The target is a nuclear transport factor 2 family protein from Gammaproteobacteria, and the binder is an antibody Fv with heavy (HC) and light (LC) variable domains, each numbered sequentially from its first residue.

Target sequence: MKPVRIIMIAALLAAAATSAADPGKTSPSRSEKAELTALVEAWIDAEVVDDREALEQILDEAFVSTFASGKTLDRTAYIDFIISQDIPPFTVTNDFMALHGDTAVVIDVSESGKTKFTWIAKRVHGQWKVLAQTFTSVQTP
Starting binder, the first baseline: VH: EVKLVESGGDLVKPGGSLKLSCAASGFTFSDYYMSWVRQTPDKRLEWVATISKDGGSTYYPDSVKGRFTISRDNAKNTLYLQIDSLKSEDTAIYFCARNFNLVSMDYWGQGTSVTVSS VL: DIVMTQSPATLSVTPGDRVSLSCRASQTIRIYVHWYQQKSHESPRLLIKFADKLESGIPSRFSGSGSGSDFTLSINSVEPEDVGVYYCQNVFTLPTTFGGGTKLEIK

The two are predicted to dock like this:
């Protein structure tokens, strides 16, 4: 079995309803950055501890993940795969974050710098859910 | 039933060497990372080594790096710890542990005692 | 290295008491703490994973809480068999490190 570099999110703690949606804005507020950062940390934590319930709350029912191989998994298949893996604790570094209304586009980078993770989240009634993720291999010497 | 049985602890002199063994049963040994953790006479616990499932990666704290070598034989369901250049501070009970991830141990053996004295 | 500080060093209690054992990390480790029990002349036994997840086969009187850098192990009604030393462990980064332990005594 090949090691898999995994990214995860949680709808943590009261996404503060203090953030009103600002149509047309692309730069996240300090509060929105904190919410999305907390989201990806909770996603990682849920994957590490095999918390299926948390993953189902973080990932939208229509969630899809596309891996570097080109394979695509829906939410159920993705969670089943993740729980079958021995994922140690890890962190990511944010490379890009933008909001387009109630949609967030985020790019995070693995600790090694060899993988970028693009993920898209939707905010509904102040709660973020992840819609999609894709892995991109960094092809630099 | 998961079972880990350590052996090879002894009374040794400073500068000596010792090899500890851990016989594993009750689970598929090659599916798990394995660790050694020692307990010093003051009852403090110190992690000293971890090895990956296939033995390809090994991890050590700086306090033992270069002197301790963890290895495994998956065909014999056995974990090993080679301890070289023994120091008095290496006196401890050495536990074999099964990991459910790189840093997390869910089952521990009974331990084997190493005493380093002149 | 992350230093794990446990308090109190010794806790003397009466059977039936509710007790709490404290563990503090020198920096945030989010949820990545485990708790172990070691009875006299035995090896450590995993009690709680990832701050609050009870290990299979452990009595429900044990619970864990906390996140960030402050963690608590609770026993809601201490039994005589709970005598021993309790350790917390950083499992966020290498080197994985243990607290100095809290000795639980019945009196």
């Amino acid at each position: 079995m090949k090691p898999v570099r995994i990214i995860m999110i949680a709808a943590l703690l009261a996404a503060a309803a203090t953030s009103a949606a600002d149509p047309g804005k692309t730069s996240p507020s300090r509060s929105e950055k904190a919410e999305l950062t907390a989201l990806v940390e909770a996603w990682i934590d849920a994957e590490v501890v095999d918390d299926r319930e948390a993953l189902e709350q973080i990932l939208d029912e229509a969630f899809v993940s596309t891996f570097a191989s080109g394979k695509t998994l829906d939410r159920t298949a993705y969670i089943d795969f993740i729980i079958s893996q021995d994922i140690p604790p890890f962190t990511v570094t944010n490379d890009f974050m933008a909001l387009h209304g109630d949609t967030a586009v985020v790019i995070d980078v693995s600790e090694s710098g060899k993988t970028k993770f693009t993920w898209i989240a939707k905010r509904v009634h102040g709660q973020w859910k992840v819609l999609a993720q894709t892995f991109t291999s960094v092809q630099t010497p | 039933e998961v079972k880990l049985v350590e052996s090879g602890g002894d009374l040794v002199k400073p500068g000596g060497s010792l090899k500890l063994s851990c016989a594993a049963s009750g689970f598929t040994f090659s599916d798990y990372y394995m660790s050694w953790v020692r307990q010093t006479p003051d009852k403090r616990l110190e992690w000293v080594a971890t090895i990956s499932k296939d033995g390809g990666s090994t991890y050590y704290p700086d306090s033992v790096k270069g002197r301790f070598t963890i290895s495994r034989d998956n065909a014999k369901n056995t974990l090993y710890l080679q301890i070289d250049s023994l120091k008095s501070e290496d006196t401890a009970i050495y536990f074999c542990a099964r990991n459910f991830n790189l840093v997390s141990m869910d089952y521990w053996g009974q331990g084997t005692s190493v005493t380093v004295s002149s | 290295d992350i230093v794990m500080t446990q308090s109190p060093a010794t806790l003397s209690v009466t059977p039936g008491d509710r007790v709490s054992l404290s563990c503090r990390a020198s920096q945030t480790i989010r949820i990545y703490v485990h708790w172990y029990q070691q009875k006299s002349h035995e090896s450590p036994r995993l009690l709680i994973k990832f701050a609050d997840k009870l290990e299979s086969g452990i009595p429900s009187r044990f619970s864990g809480s906390g996140s960030g850098s402050d963690f608590t192990l609770s026993i809601n009604s201490v039994e005589p068999e709970d005598v021993g030393v309790y350790y917390c462990q950083n499992v966020f980064t290498l080197p994985t490190t243990f607290g100095g332990g809290t000795k639980l005594e019945i009196k």

Every structure and every change in binding described here was computed by a model; none was measured in the lab.

The first candidate carried LC Y32H, in CDR-L1. In the baseline, Y32 hydrogen-bonded to the target's D45 and rested against D45, V48 and P89. Binding to the target, given Y32H, was predicted to drop a long way, and the baseline stood. The model did not settle on a trustworthy placement for this variant, so its new contacts cannot be read. Histidine is still aromatic and polar, but it is smaller than tyrosine, and it probably could not fill the same space against V48 and P89.

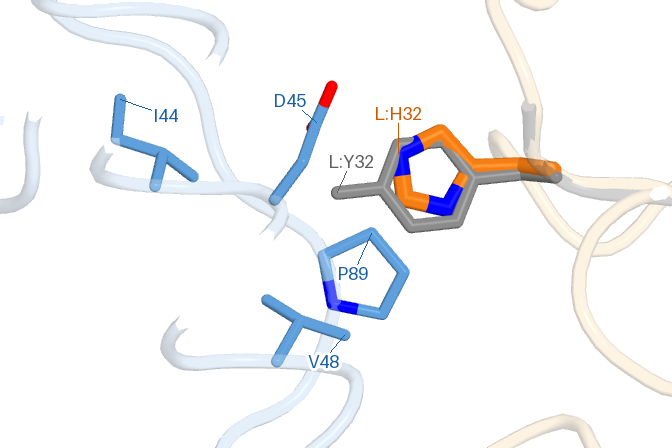
LC Y32H, with the old tyrosine in gray, the new histidine in orange and target residues I44, D45, V48 and P89 in blue. In every panel, a dashed line is a polar contact in that particular model; the text follows the consensus of the predictions, so the two can differ.

The next candidate was LC R30T, also in CDR-L1. R30 formed a salt bridge with the target's D45 and lay along E41, both on the same helix. The R30T variant's affinity for the target was estimated to be far lower than the baseline's, so the arginine was kept. Again the predicted placement was too uncertain to give contacts. Threonine is short and uncharged, so the likely cost was the loss of a positive charge facing two acidic residues.

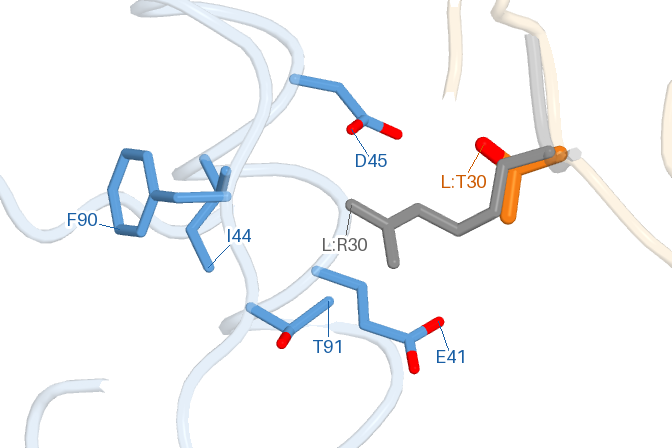
LC R30T beside target residues E41, I44, D45, F90 and T91.

LC F50L changed a CDR-L2 residue whose ring sat against V48 and V49 of the target, at the end of the helix. The prediction for the binder was that F50L made it bind the target much worse, and the baseline was unchanged. No reliable pose came with it. Leucine is also hydrophobic, so greasiness alone was apparently not enough; the smaller, non-aromatic side chain probably covered the two valines less well.

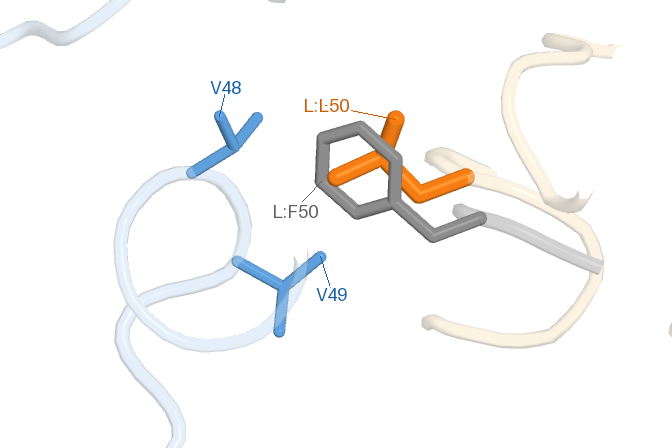
LC F50L beside target residues V48 and V49.

LC Y32M returned to the CDR-L1 tyrosine, with its hydrogen bond to D45 and its contacts with D45, V48 and P89. Binding was predicted to drop with Y32M, plainly though less severely than with histidine, and the replacement was not kept. The model could not place this variant with confidence either. Methionine is hydrophobic but brings neither a ring nor a hydroxyl. Taken with the histidine result, this suggests that the position uses tyrosine's size and its polar group together.

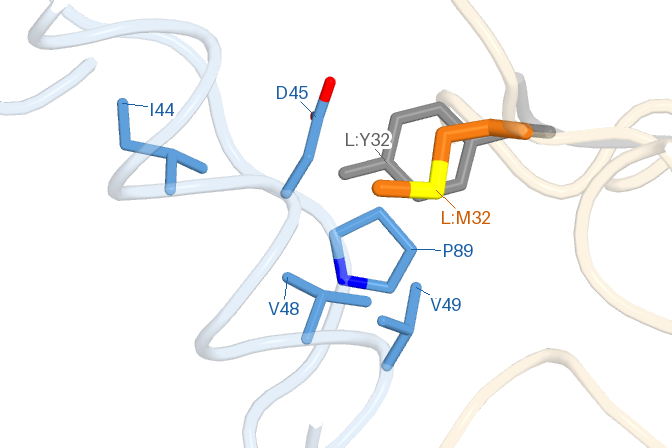
LC Y32M beside target residues I44, D45, V48, V49 and P89.

HC N101K fell in CDR-H3, where N101 only grazed the target's P89. The N101K variant's affinity for the target was estimated to be higher than the baseline's, so it became the new baseline. The lysine was modelled in a salt bridge with the target's D50, and its side chain also hydrogen-bonded to the backbone of V48. The likely reason is simple: a long, positively charged side chain replaced a short neutral one next to an acidic loop.

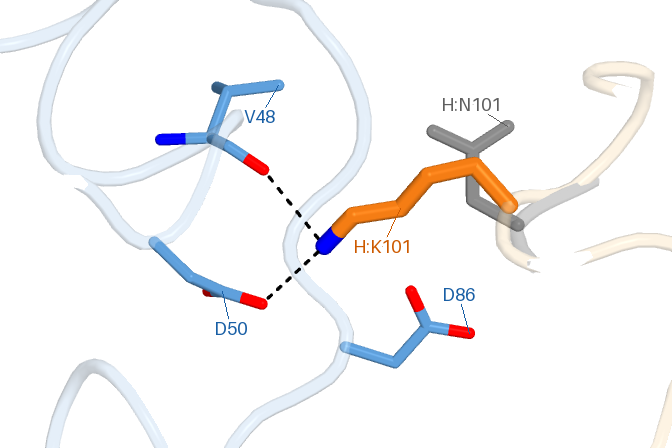
HC N101K, with the old binder laid onto the new pose, beside target residues V48, D50 and D86.

LC K53R was then tried on that baseline. K53, in CDR-L2, made a salt bridge with D51 of the target. The prediction for the binder was that K53R made it bind the target about as well as before, and the lysine stayed. Arginine kept the salt bridge and added contact with V49, including a hydrogen bond to its backbone, but it also brought its positive charge near the target's own R5. That repulsion may have offset the added contacts.

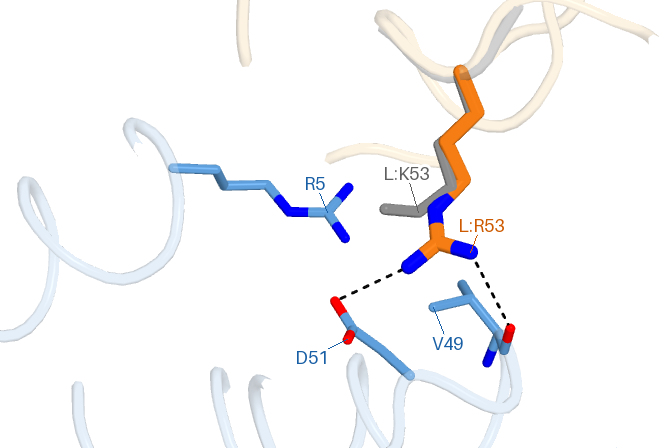
LC K53R, with the old binder laid onto the new pose, beside target residues R5, V49 and D51.

HC N99S changed a CDR-H3 residue that had no steady contact with the target. Binding to the target, given N99S, was predicted to rise by a large margin, and the design with both HC K101 and HC S99 became the baseline. The serine touched nothing on the target either. Instead the whole pose shifted. HC K53 now lay against D86, and HC K101 reached V48 and formed a backbone hydrogen bond to D86. In exchange, LC R30 lost a hydrogen bond to the backbone of F90, LC K53 lost its salt bridge with D51, and LC F92 moved off P89. These contacts show what changed, but not why serine at this position would bring it about.

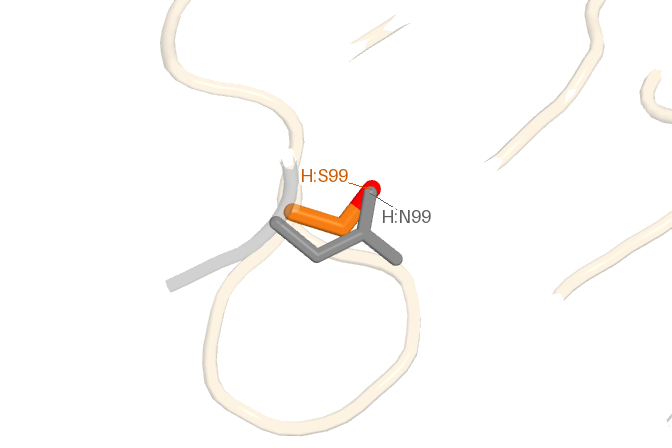
HC N99S, with the old binder laid onto the new pose; no target residue is close enough to be drawn.

LC V91S altered a CDR-L3 residue that made only marginal contact with the target's P89. The V91S variant's affinity was estimated to be far lower than the baseline's, and the valine was retained. Serine kept the same faint contact. Around it, HC Y33 moved onto D86 and HC F100 onto V49 and D50, while HC K101 lost its contacts with V48 and I87 and its backbone hydrogen bond to D86. Exchanging a hydrophobic side chain for a small polar one may have disturbed the binder itself, though the contacts do not establish that.

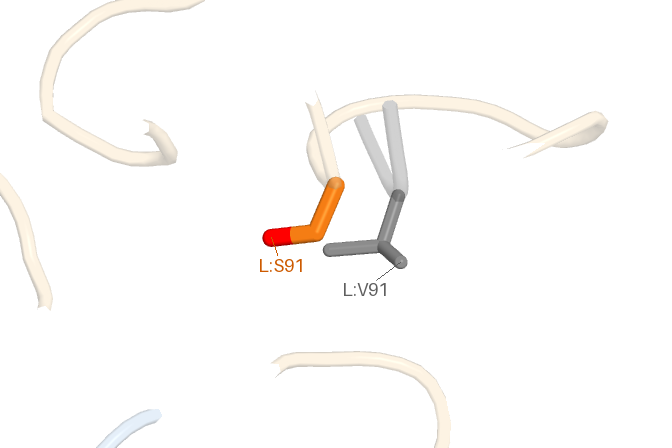
LC V91S; no target residue is close enough to be drawn.

LC K53M went back to CDR-L2, where K53 now rested against V49 of the target and no longer paired with D51. The prediction for the binder was that K53M made it bind the target much worse, so the lysine stayed again. Methionine sat against the target's R5 instead. LC R30 and LC F92 recovered their contacts with F90 and P89, but HC K53 moved off D86, and HC K101 lost V48 and its backbone hydrogen bond to D86. Arginine had kept the positive charge here and held level, so losing that charge near acidic residues is a plausible cause.

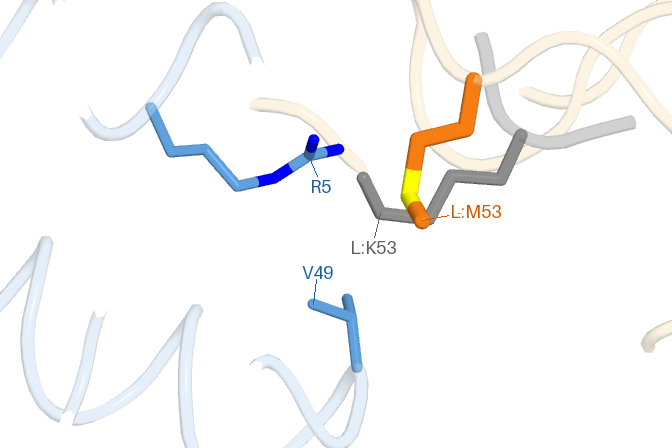
LC K53M beside target residues R5 and V49.

HC Y33H was in CDR-H1, where Y33 lightly brushed D86 and P88 of the target. Binding was predicted to stay level with Y33H, and the baseline did not change. Histidine kept only a slight contact with D86, and HC K53 no longer lay against that residue. Since the tyrosine had made so little contact, there was probably little to lose.

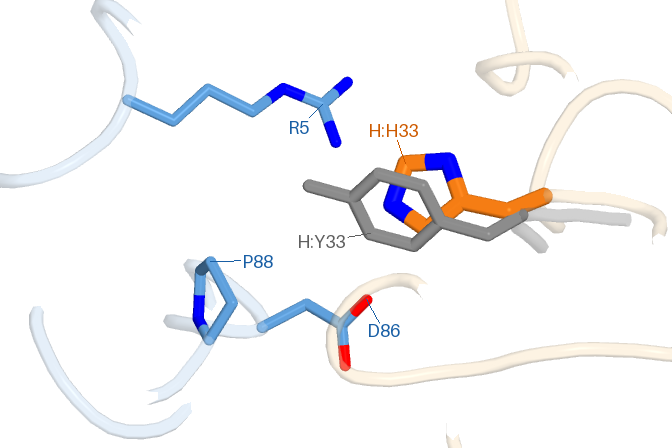
HC Y33H beside target residues R5, D86 and P88.

HC Y33F tested the same CDR-H1 position, with the same light contacts to D86 and P88 at the outset. The Y33F variant's affinity for the target was estimated to be close to the baseline's, and the tyrosine stayed. Phenylalanine had no steady contact of its own, and HC K53 lost both its salt bridge and its packing with D86. Both replacements suggest that this position tolerates change, although the contacts do not explain how the loss at HC K53 was offset.

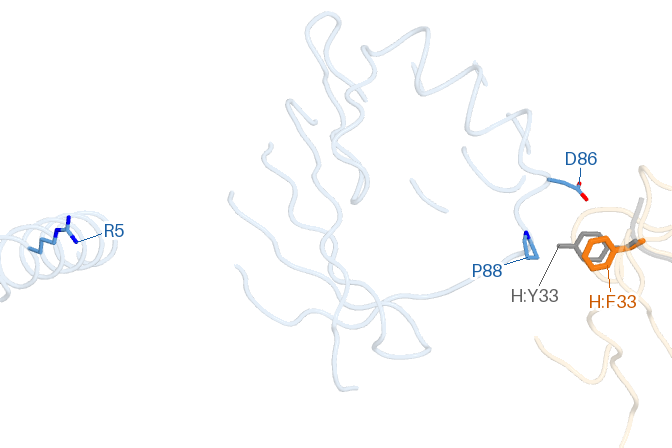
HC Y33F beside target residues R5, D86 and P88.

HC L102N replaced a CDR-H3 leucine that lay against the target's P88. The prediction for the binder was that L102N made it bind the target no differently, so the leucine was kept. Asparagine only skimmed P88, and HC K53 again lost its salt bridge and packing with D86. The leucine's hydrophobic contact with the proline therefore seems to contribute little by itself.

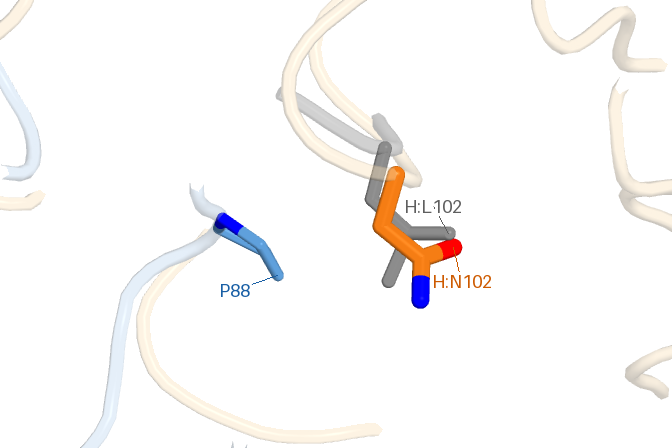
HC L102N beside target residue P88.

HC L102F put a larger side chain at that CDR-H3 position, in place of the leucine touching P88. Binding to the target, given L102F, was predicted to drop sharply, and the baseline held. The phenylalanine had no steady contact with the target. HC K101 gained a salt bridge with D86 but lost its backbone hydrogen bond to that residue, and HC K53 no longer packed there. LC R30 and LC K53 picked up contacts with F90 and D51. As the smaller asparagine was tolerated, the ring's bulk is the likelier problem.

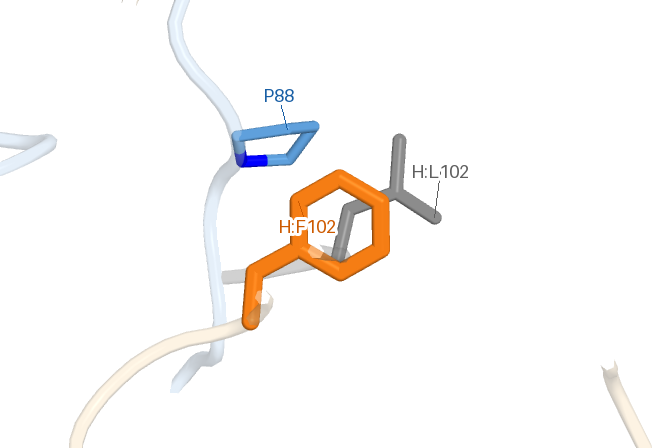
HC L102F beside target residue P88.

HC K101G removed the CDR-H3 lysine side chain, which in the baseline made a salt bridge with D50, hydrogen-bonded to the backbone of V48 and lay against V48, D86 and I87; the residue's backbone also hydrogen-bonded to D86. The K101G variant's affinity was estimated to be far lower than the baseline's, and the lysine stayed. Glycine had no steady contact with the target. HC K53, HC L102 and LC F50 also lost packing on D86, P88 and V48, while LC R30, LC K53 and LC F92 regained contacts with F90, D51 and P89. Those gains evidently did not make up for the missing charge and reach.

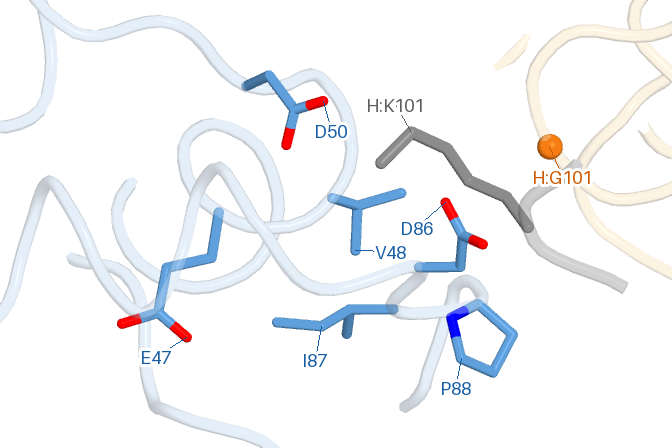
HC K101G beside target residues E47, V48, D50, D86, I87 and P88.

The best design overall was the baseline carrying HC N101K and HC N99S, predicted to bind far better than the starting binder, with a confidently modelled interface.

Final binder: VH: EVKLVESGGDLVKPGGSLKLSCAASGFTFSDYYMSWVRQTPDKRLEWVATISKDGGSTYYPDSVKGRFTISRDNAKNTLYLQIDSLKSEDTAIYFCARSFKLVSMDYWGQGTSVTVSS VL: DIVMTQSPATLSVTPGDRVSLSCRASQTIRIYVHWYQQKSHESPRLLIKFADKLESGIPSRFSGSGSGSDFTLSINSVEPEDVGVYYCQNVFTLPTTFGGGTKLEIK

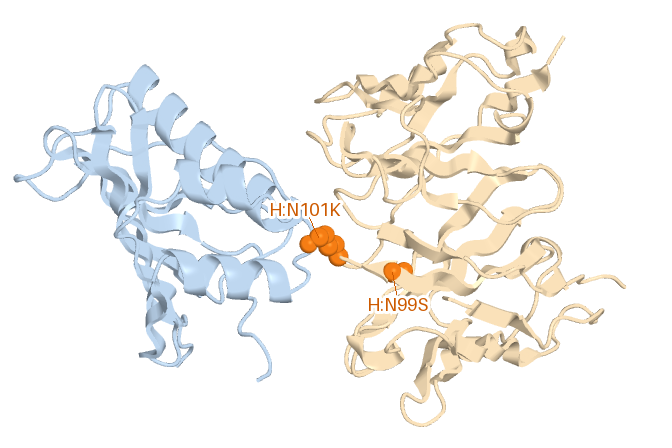
The whole final complex, with the target in pale blue, the binder in pale orange and the side chains that differ from the start as orange spheres.

The predictions favor a binder that meets this target's acidic residues with positive charge and covers its small hydrophobic patch with aromatic rings. On the light chain, position 30 favors arginine facing D45; a short neutral residue was predicted to be costly. Position 32 favors tyrosine, since neither histidine nor methionine replaced it. Position 50 favors phenylalanine over leucine against V48 and V49. Position 53 favors a positive charge: lysine and arginine came out level, while methionine fell far behind.

On the heavy chain, position 101 favors a long, positively charged side chain near D50 and D86. Lysine improved on asparagine, and removing it later was predicted to be very damaging. Position 102 accepts leucine or asparagine but not the bulk of phenylalanine, and position 33 appears free to vary among tyrosine, histidine and phenylalanine. Two positions matter without touching the target much. Serine at HC 99 was strongly favored and serine at LC 91 strongly disfavored, both for reasons the contacts leave open, and the benefit at HC 99 was seen only with lysine already at 101. What to avoid, then, is trimming the light-chain aromatics, neutralizing the lysines and arginine that face the acidic residues, adding bulk at HC 102, and assuming that a residue with little contact can be changed freely.